# Fitting a minibinder to a Streptomyces molybdenum cofactor biosynthesis protein

A tryptophan sits on a helix of this Streptomyces molybdenum cofactor biosynthesis protein, and several side chains of a 64-residue minibinder gather around it. Elsewhere, the site offers a cluster of arginines and a strand edge that pairs with a strand of the binder.

Target: MSQVEVRRHLGIVGDRYFAQPAHRDASVTIMAVESLPLGINPSVDLRQTRRNILLRGVDIDSYIGWVIELDSGNGPVALGVNRAARPCAWMDAVIGPGAQRALRGKGGVRCTPLSNGVIQVGKARFRVVEQLISGNAASRRRHS

Starting binder: QPDLNAGADGSPYIFISNDLPDIPPEERAEMKRMVREQGPEFVDEEEIQDLADDDDEELAALVA

The two are predicted to dock like this:
């Protein structure tokens, strides 16, 4: 699909985590395209990552503890970047042996939408907005 | 499968996974089997919660 509707505090419309209280702080997942374990499987299918969004050109794992914005042409969508999306052993089964280890520290992030909007395939603007209050351990030097 | 180099000029670029809305049923069954055999750490923490919500009391006990 070429776009998704994002609802504040709920996630992606039609996603299995949408409006699920247990997944509120993890309802949107983003992984860097640069982190794809192509050395393990050069034909990896994006669905095998189990991430909603693959983002090229941003070191997204470094923004845990921040509010960021993505604007793919339909206005900015604000996301609270809450924690790492841990790579799991299932990835070795579906991507290939060594995939879990290859993704250590760069398996992507789990986010909560803080605004409504549309995120679509294509060029986007990325902006760092502010720190999350509860993420003090993840609050580091300001990104420039 | 999209071209991961589409529009490459250094600016941020978005791709969207087609794993919405659901995991294939055979894949869900295999995840459950592996969790029972290898433990709940075999799959991601959020996925375990989702699998336990499938009215599977054995899996729910493993995540408790």
């Amino acid at each position: 699909m070429s776009q998704v509707e994002v609802r504040r505090h709920l996630g992606i419309v039609g996603d299995r985590y949408f409006a699920q209280p247990a997944h509120r702080d993890a309802s949107v997942t983003i992984m860097a395209v640069e982190s794809l374990p192509l050395g393990i499987n050069p034909s990896v299918d994006l669905r095998q990552t189990r991430r909603n969004i693959l983002l090229r050109g941003v070191d997204i794992d470094s923004y845990i503890g921040w509010v960021i914005e993505l604007d793919s042409g339909n206005g900015p969508v604000a996301l609270g970047v809450n924690r790492a999306a841990r790579p799991c052993a299932w990835m070795d089964a579906v991507i290939g042996p060594g995939a879990q280890r290859a993704l250590r520290g760069k398996g992507g992030v789990r986010c909560t939408p803080l605004s409504n909007g549309v995120i679509q395939v294509g060029k986007a603007r990325f902006r760092v907005v502010e720190q999350l209050i509860s993420g003090n351990a993840a609050s580091r030097r300001r990104h420039s | 499968q999209p071209d991961l180099n589409a529009g490459a000029d250094g600016s941020p670029y978005i791709f969207i996974s087609n794993d919405l809305p659901d995991i294939p049923p055979e894949e869900r069954a295999e995840m459950k089997r592996m969790v029972r055999e290898q433990g709940p750490e075999f799959v991601d923490e959020e996925e375990i919660q989702d699998l336990a919500d499938d009215d599977d009391e054995e899996l729910a006990a493993l995540v408790a």

Every structure and outcome here is a computer prediction, with nothing measured at the bench. Each design makes one or more replacements in the working design, the best binder so far, and is compared with it.

## The paired strand

Y13E lowers predicted affinity. In the binder's strand, Tyr13 lies against the target's Arg56, Gly122 and Lys123. Glutamate keeps the backbone hydrogen bond to Arg56 and adds a salt bridge, but packs only against Gly122, and the binder's Ala6 and Gly7 lose their bonds to Arg56. The ring's broad surface seems worth more than the charge pair.

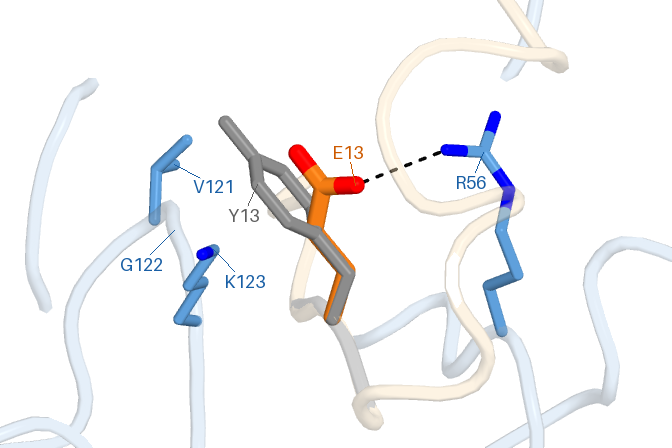
Y13E beside target Arg56, Gly122 and Lys123, with the old side chain in gray, the new in orange and target residues in blue. Only one of the repeated predictions is pictured each time, with dashes for its possible hydrogen bonds; a bond that most other predictions lack is treated as absent in the text.

I14Y/S17E/P21L/E45Q ranks far lower. Beforehand, binder Ile14 nestles against target Ile119, Gln120 and Ala124, and binder Ser17 pairs its backbone with target Asn52, while the other two positions hardly reach the target. The new complex cannot be modelled reliably, so crowding by the larger tyrosine is only a guess.

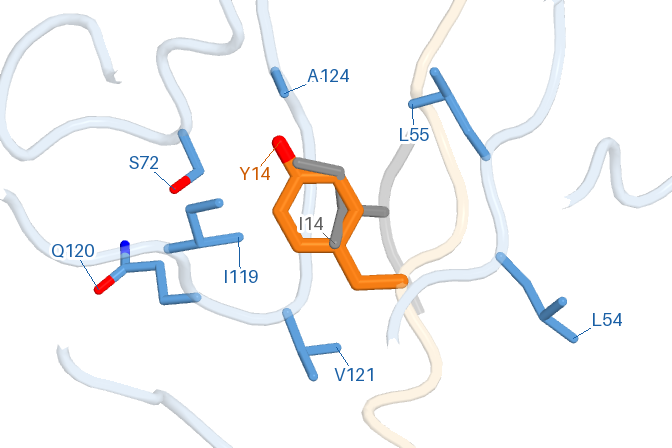
I14Y among target Leu54, Ile119, Gln120 and Ala124.

## Around the tryptophan and the second helix

With I23T/F42L, predicted affinity is essentially unchanged. In the binder's loops, Thr23 trades packing against target Arg16 and Arg50 for a hydrogen bond to Arg50. Leu42 loses the phenylalanine's packing against target Ala89 and Trp90, but binder Met34 now touches both, perhaps compensating.

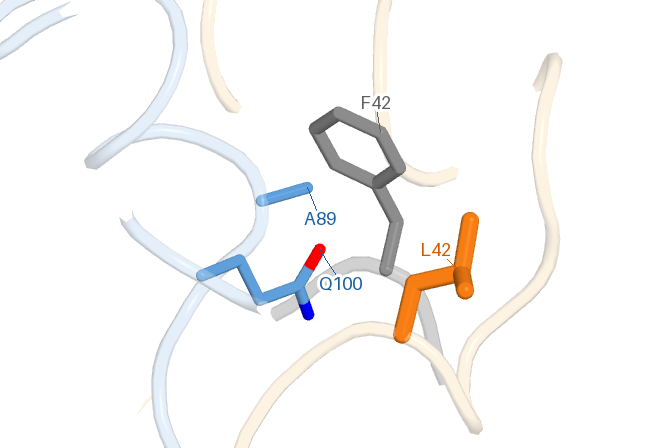
F42L near target Ala89 and Gln100, with the old binder laid onto the new pose.

E46Y ranks level with the working design, still the starting sequence. On the binder's second helix, tyrosine rests against target His23, Ala26 and Arg110 as glutamate does, and a hydrogen bond replaces the salt bridge to target Arg83. A negative charge appears dispensable here.

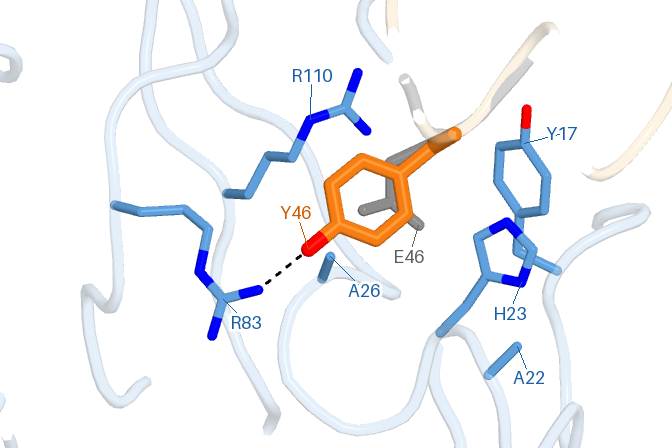
E46Y with target Tyr17, His23, Ala26, Arg83 and Arg110.

V43G outperforms the start in silico and becomes the working design. This binder loop position gives up its contact with target Trp90 but keeps its backbone bond to target Arg86. The contacts do not readily explain the gain, though glycine may allow a backbone shape that branched valine resists.

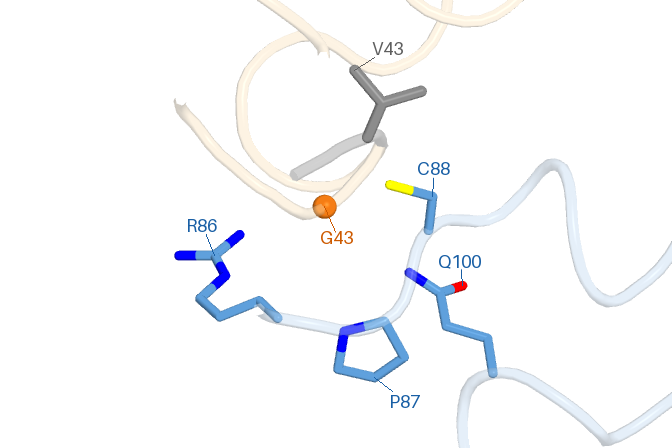
V43G near target Arg86, Pro87 and Cys88, with the old binder superimposed on the new pose.

A8T/I14T/E30D/E46R is a much poorer predicted binder. In the binder's strand, Thr14 keeps its backbone bond but loses isoleucine's packing against target Leu70, Ile119 and Ala124. On the first helix, the shorter Asp30 lets go of target Trp90, while binder Arg46 loses the salt bridge to target Arg83 and brings positive charge near Arg110. Binder position 8 stays peripheral. Lost packing and charge repulsion could both contribute.

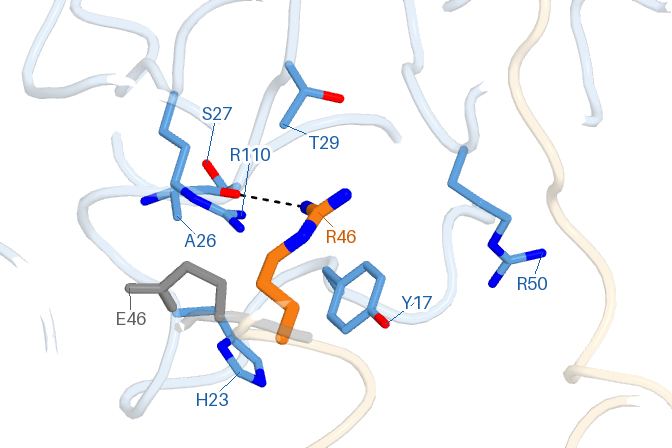
E46R with target Tyr17, His23, Ala26 and Arg110.

## The arginine cluster

L20N/I23D is expected to enhance affinity and is carried forward. Binder Leu20 only grazes the target, whereas Asn20 makes a backbone hydrogen bond with target Arg16. In the same loop, Asp23 turns isoleucine's packing against target Arg16 and Arg50 into salt bridges with both. Polar residues plausibly suit this charged surface better, although neither replacement is tested alone.

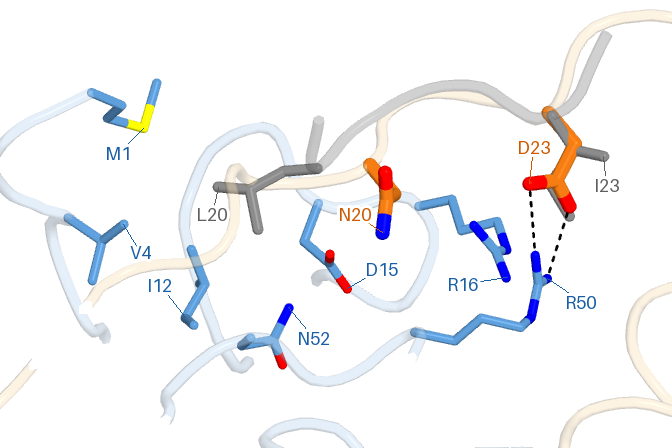
L20N/I23D near target Asp15, Arg16 and Arg50.

Under D19N/E46D/Q49L/D50M, predicted affinity increases, and all four replacements join the working design. On the binder's second helix, Asp46 keeps the salt bridge to target Arg83 and adds one to Arg110. Binder Met50 gives up a salt bridge to target Arg16 but spreads across Arg16, Tyr17 and His23, and binder Leu49 touches His23 as glutamine did. In the binder's loop, Asn19 shifts from target Met1 to Asp15, where a neutral side chain should avoid repulsion. The credit cannot be divided among them.

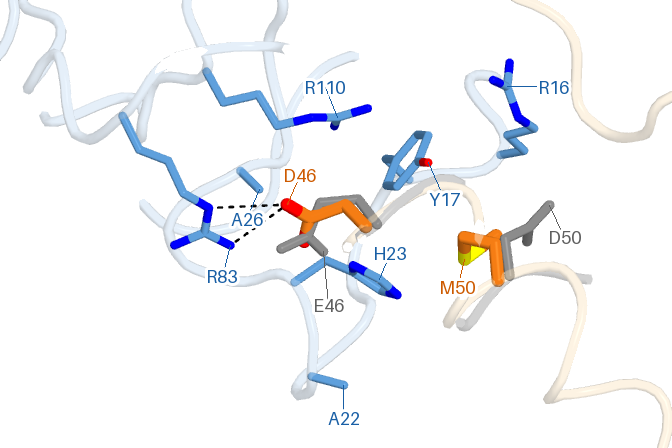
E46D/D50M with target Arg16, Tyr17, His23, Arg83 and Arg110.

## The flanking loops

S11T/E45P makes no appreciable difference to the ranking. Binder position 11 only brushes target Arg56 and Lys123 with either side chain. Proline in the second helix removes a salt bridge to target Arg86, suggesting that this pair is not essential.

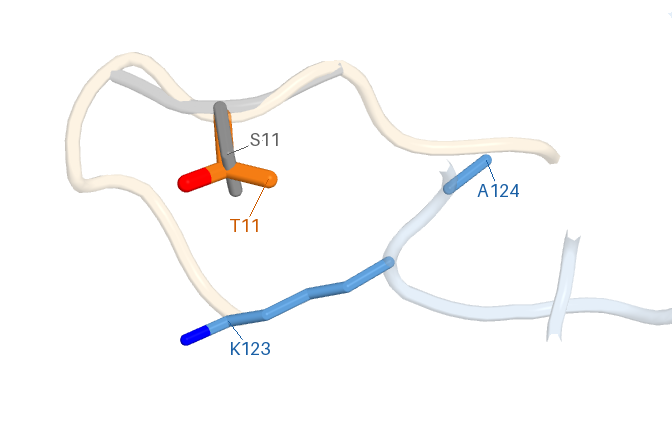
S11T beside target Lys123 and Ala124.

G7N/E41D performs on a par with the working design in silico. Binder Asn7 gains a hydrogen bond to target Arg56, and binder Asp41 retains one to target Gln100. Both bonds use the binder's backbone, which may be why the side chains matter little.

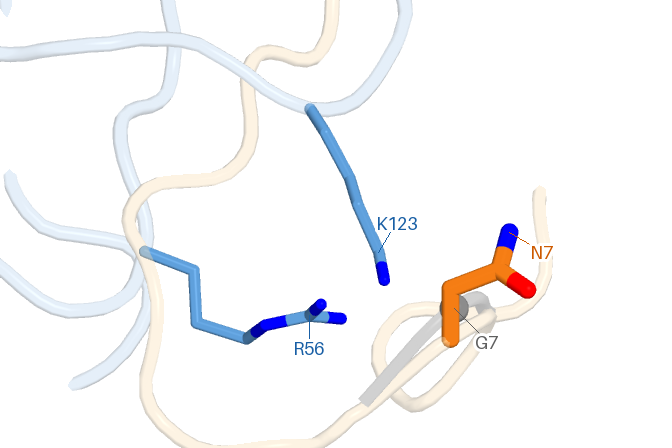
G7N beside target Arg56 and Lys123.

For D22A/E41D, predicted affinity holds steady. Binder position 22 skims target Arg16 before and after, so removing its charge breaks no salt bridge. Binder position 41 keeps its backbone bond.

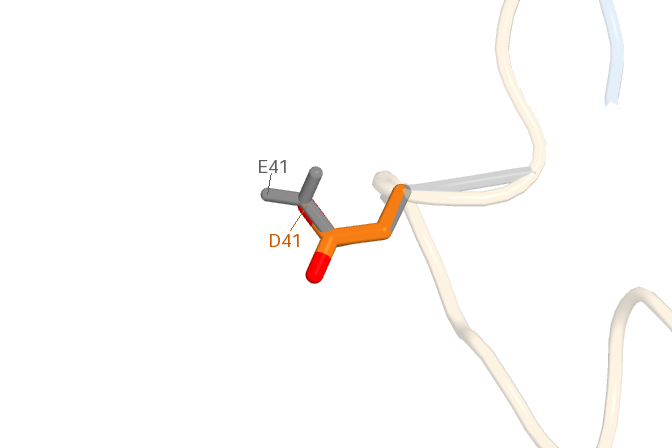
E41D, with no target residue close enough to be drawn.

A6D/E41S ranks about the same. These binder loop positions still bond through their backbones to target Arg56 and Gln100, respectively, and the new aspartate forms no salt bridge. Merely placing an acid near an arginine does not seem enough.

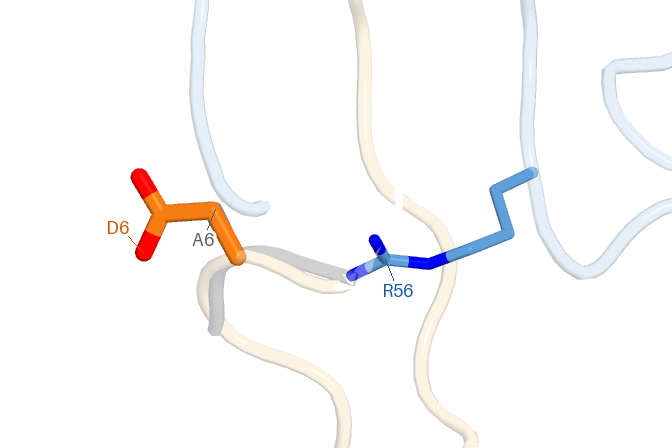
A6D beside target Arg56.

## The strand's hydrophobic side chains

I14Q/F15Y/E45L/D46F is expected to reduce affinity sharply. Binder Gln14 hydrogen-bonds to the backbone of target Gln120, but loses isoleucine's hydrophobic contacts and its backbone pairing with target Gly122. Binder Tyr15 stays paired, exchanging contact with target Val33 for Leu54. The helix replacements remove salt bridges to target Arg83, Arg86 and Arg110. Since an aromatic ring is tolerated at position 46 in an earlier design, polar Gln14 is a likelier culprit than Phe46, though this design cannot separate them.

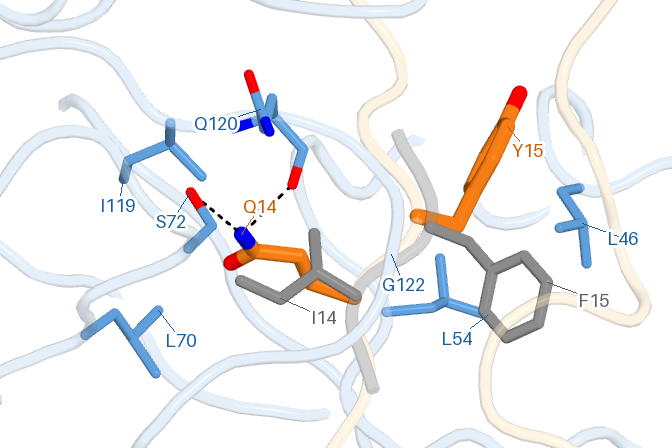
I14Q/F15Y among target Leu46, Leu54, Leu70, Ile119 and Gln120.

I14L/E41H is a comparable predicted binder and is not adopted. Binder Leu14 no longer reaches target Leu70, but keeps the contacts with Ile119 and Ala124 and the pairing with Gly122. Binder His41 preserves the backbone bond to target Gln100. A hydrophobic side chain of similar size apparently serves the strand equally well.

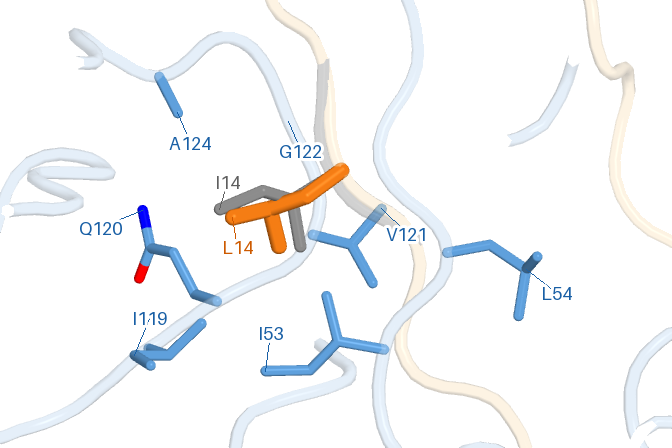
I14L among target Ile119, Gly122 and Ala124.

## The first helix and the loop beyond it

G7A/M31A underperforms in silico. Met31, on the binder's first helix, leans on target Arg50 and Trp90, whereas alanine makes no lasting contact. The binder's Glu27 and Glu30 also lose Trp90, and its Asn20 loses the bond to target Arg16. Binder Ala7 gains a backbone bond to target Arg56, as asparagine does there without penalty, so the missing methionine is the more probable cause.

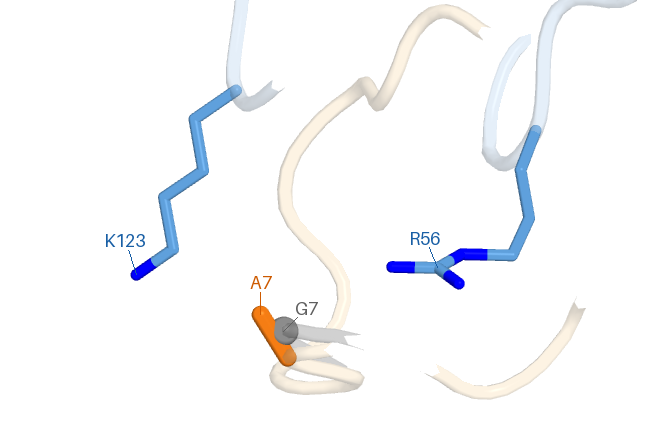
G7A beside target Arg56 and Lys123.

E41D alone leaves predicted affinity about where it was. The binder loop's backbone bond to target Gln100 survives, as it does with every side chain tried there.

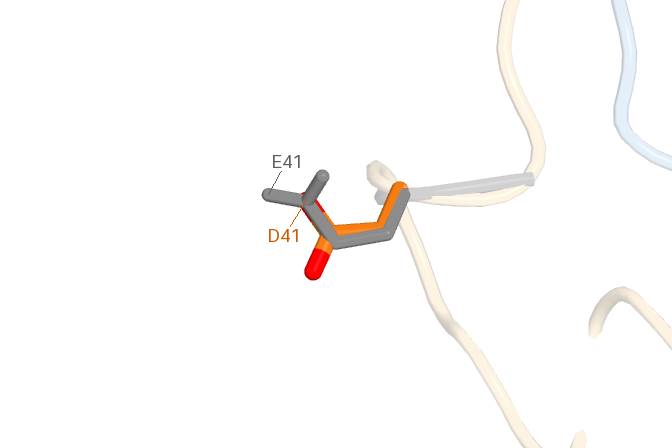
E41D, with no target residue near enough to show.

## What this target wants

The best design combines V43G, L20N/I23D and D19N/E46D/Q49L/D50M. It ranks far higher than the start, and its interface is predicted with confidence.

Final binder: QPDLNAGADGSPYIFISNNNPDDPPEERAEMKRMVREQGPEFGDEDEILMLADDDDEELAALVA

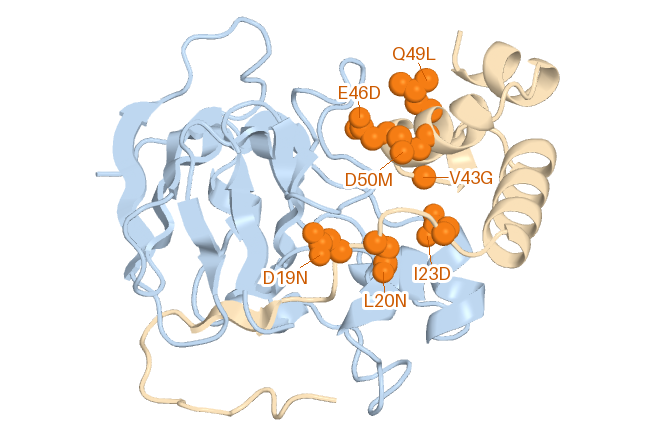
The final complex, with the target in pale blue, the binder in pale orange and side chains that differ from the start as orange spheres.

The predictions favor a binder strand at positions 13 to 16 that pairs with the target's backbone and covers the neighboring side chains. That means tyrosine over glutamate at 13, isoleucine or leucine at 14, and hydrophobic residues such as the retained Phe15 and Ile16. They also favor a long hydrophobic side chain at binder position 31 against target Trp90, and glycine over valine at 43.

Facing the target's arginines, the favored binder has Asn20 and acids at 23, 44, 46 and 47, although tyrosine is tolerated at 46 and positions 44 and 47 are never varied. Its Leu49 and Met50 add nonpolar cover for target His23 and Tyr17. Binder positions that bond only through the backbone, such as 6 and 41, appear permissive.

The predictions argue against tyrosine, threonine or glutamine at binder position 14, alanine at 31 and arginine at 46. Each appears only alongside other replacements, so these cautions remain inferences.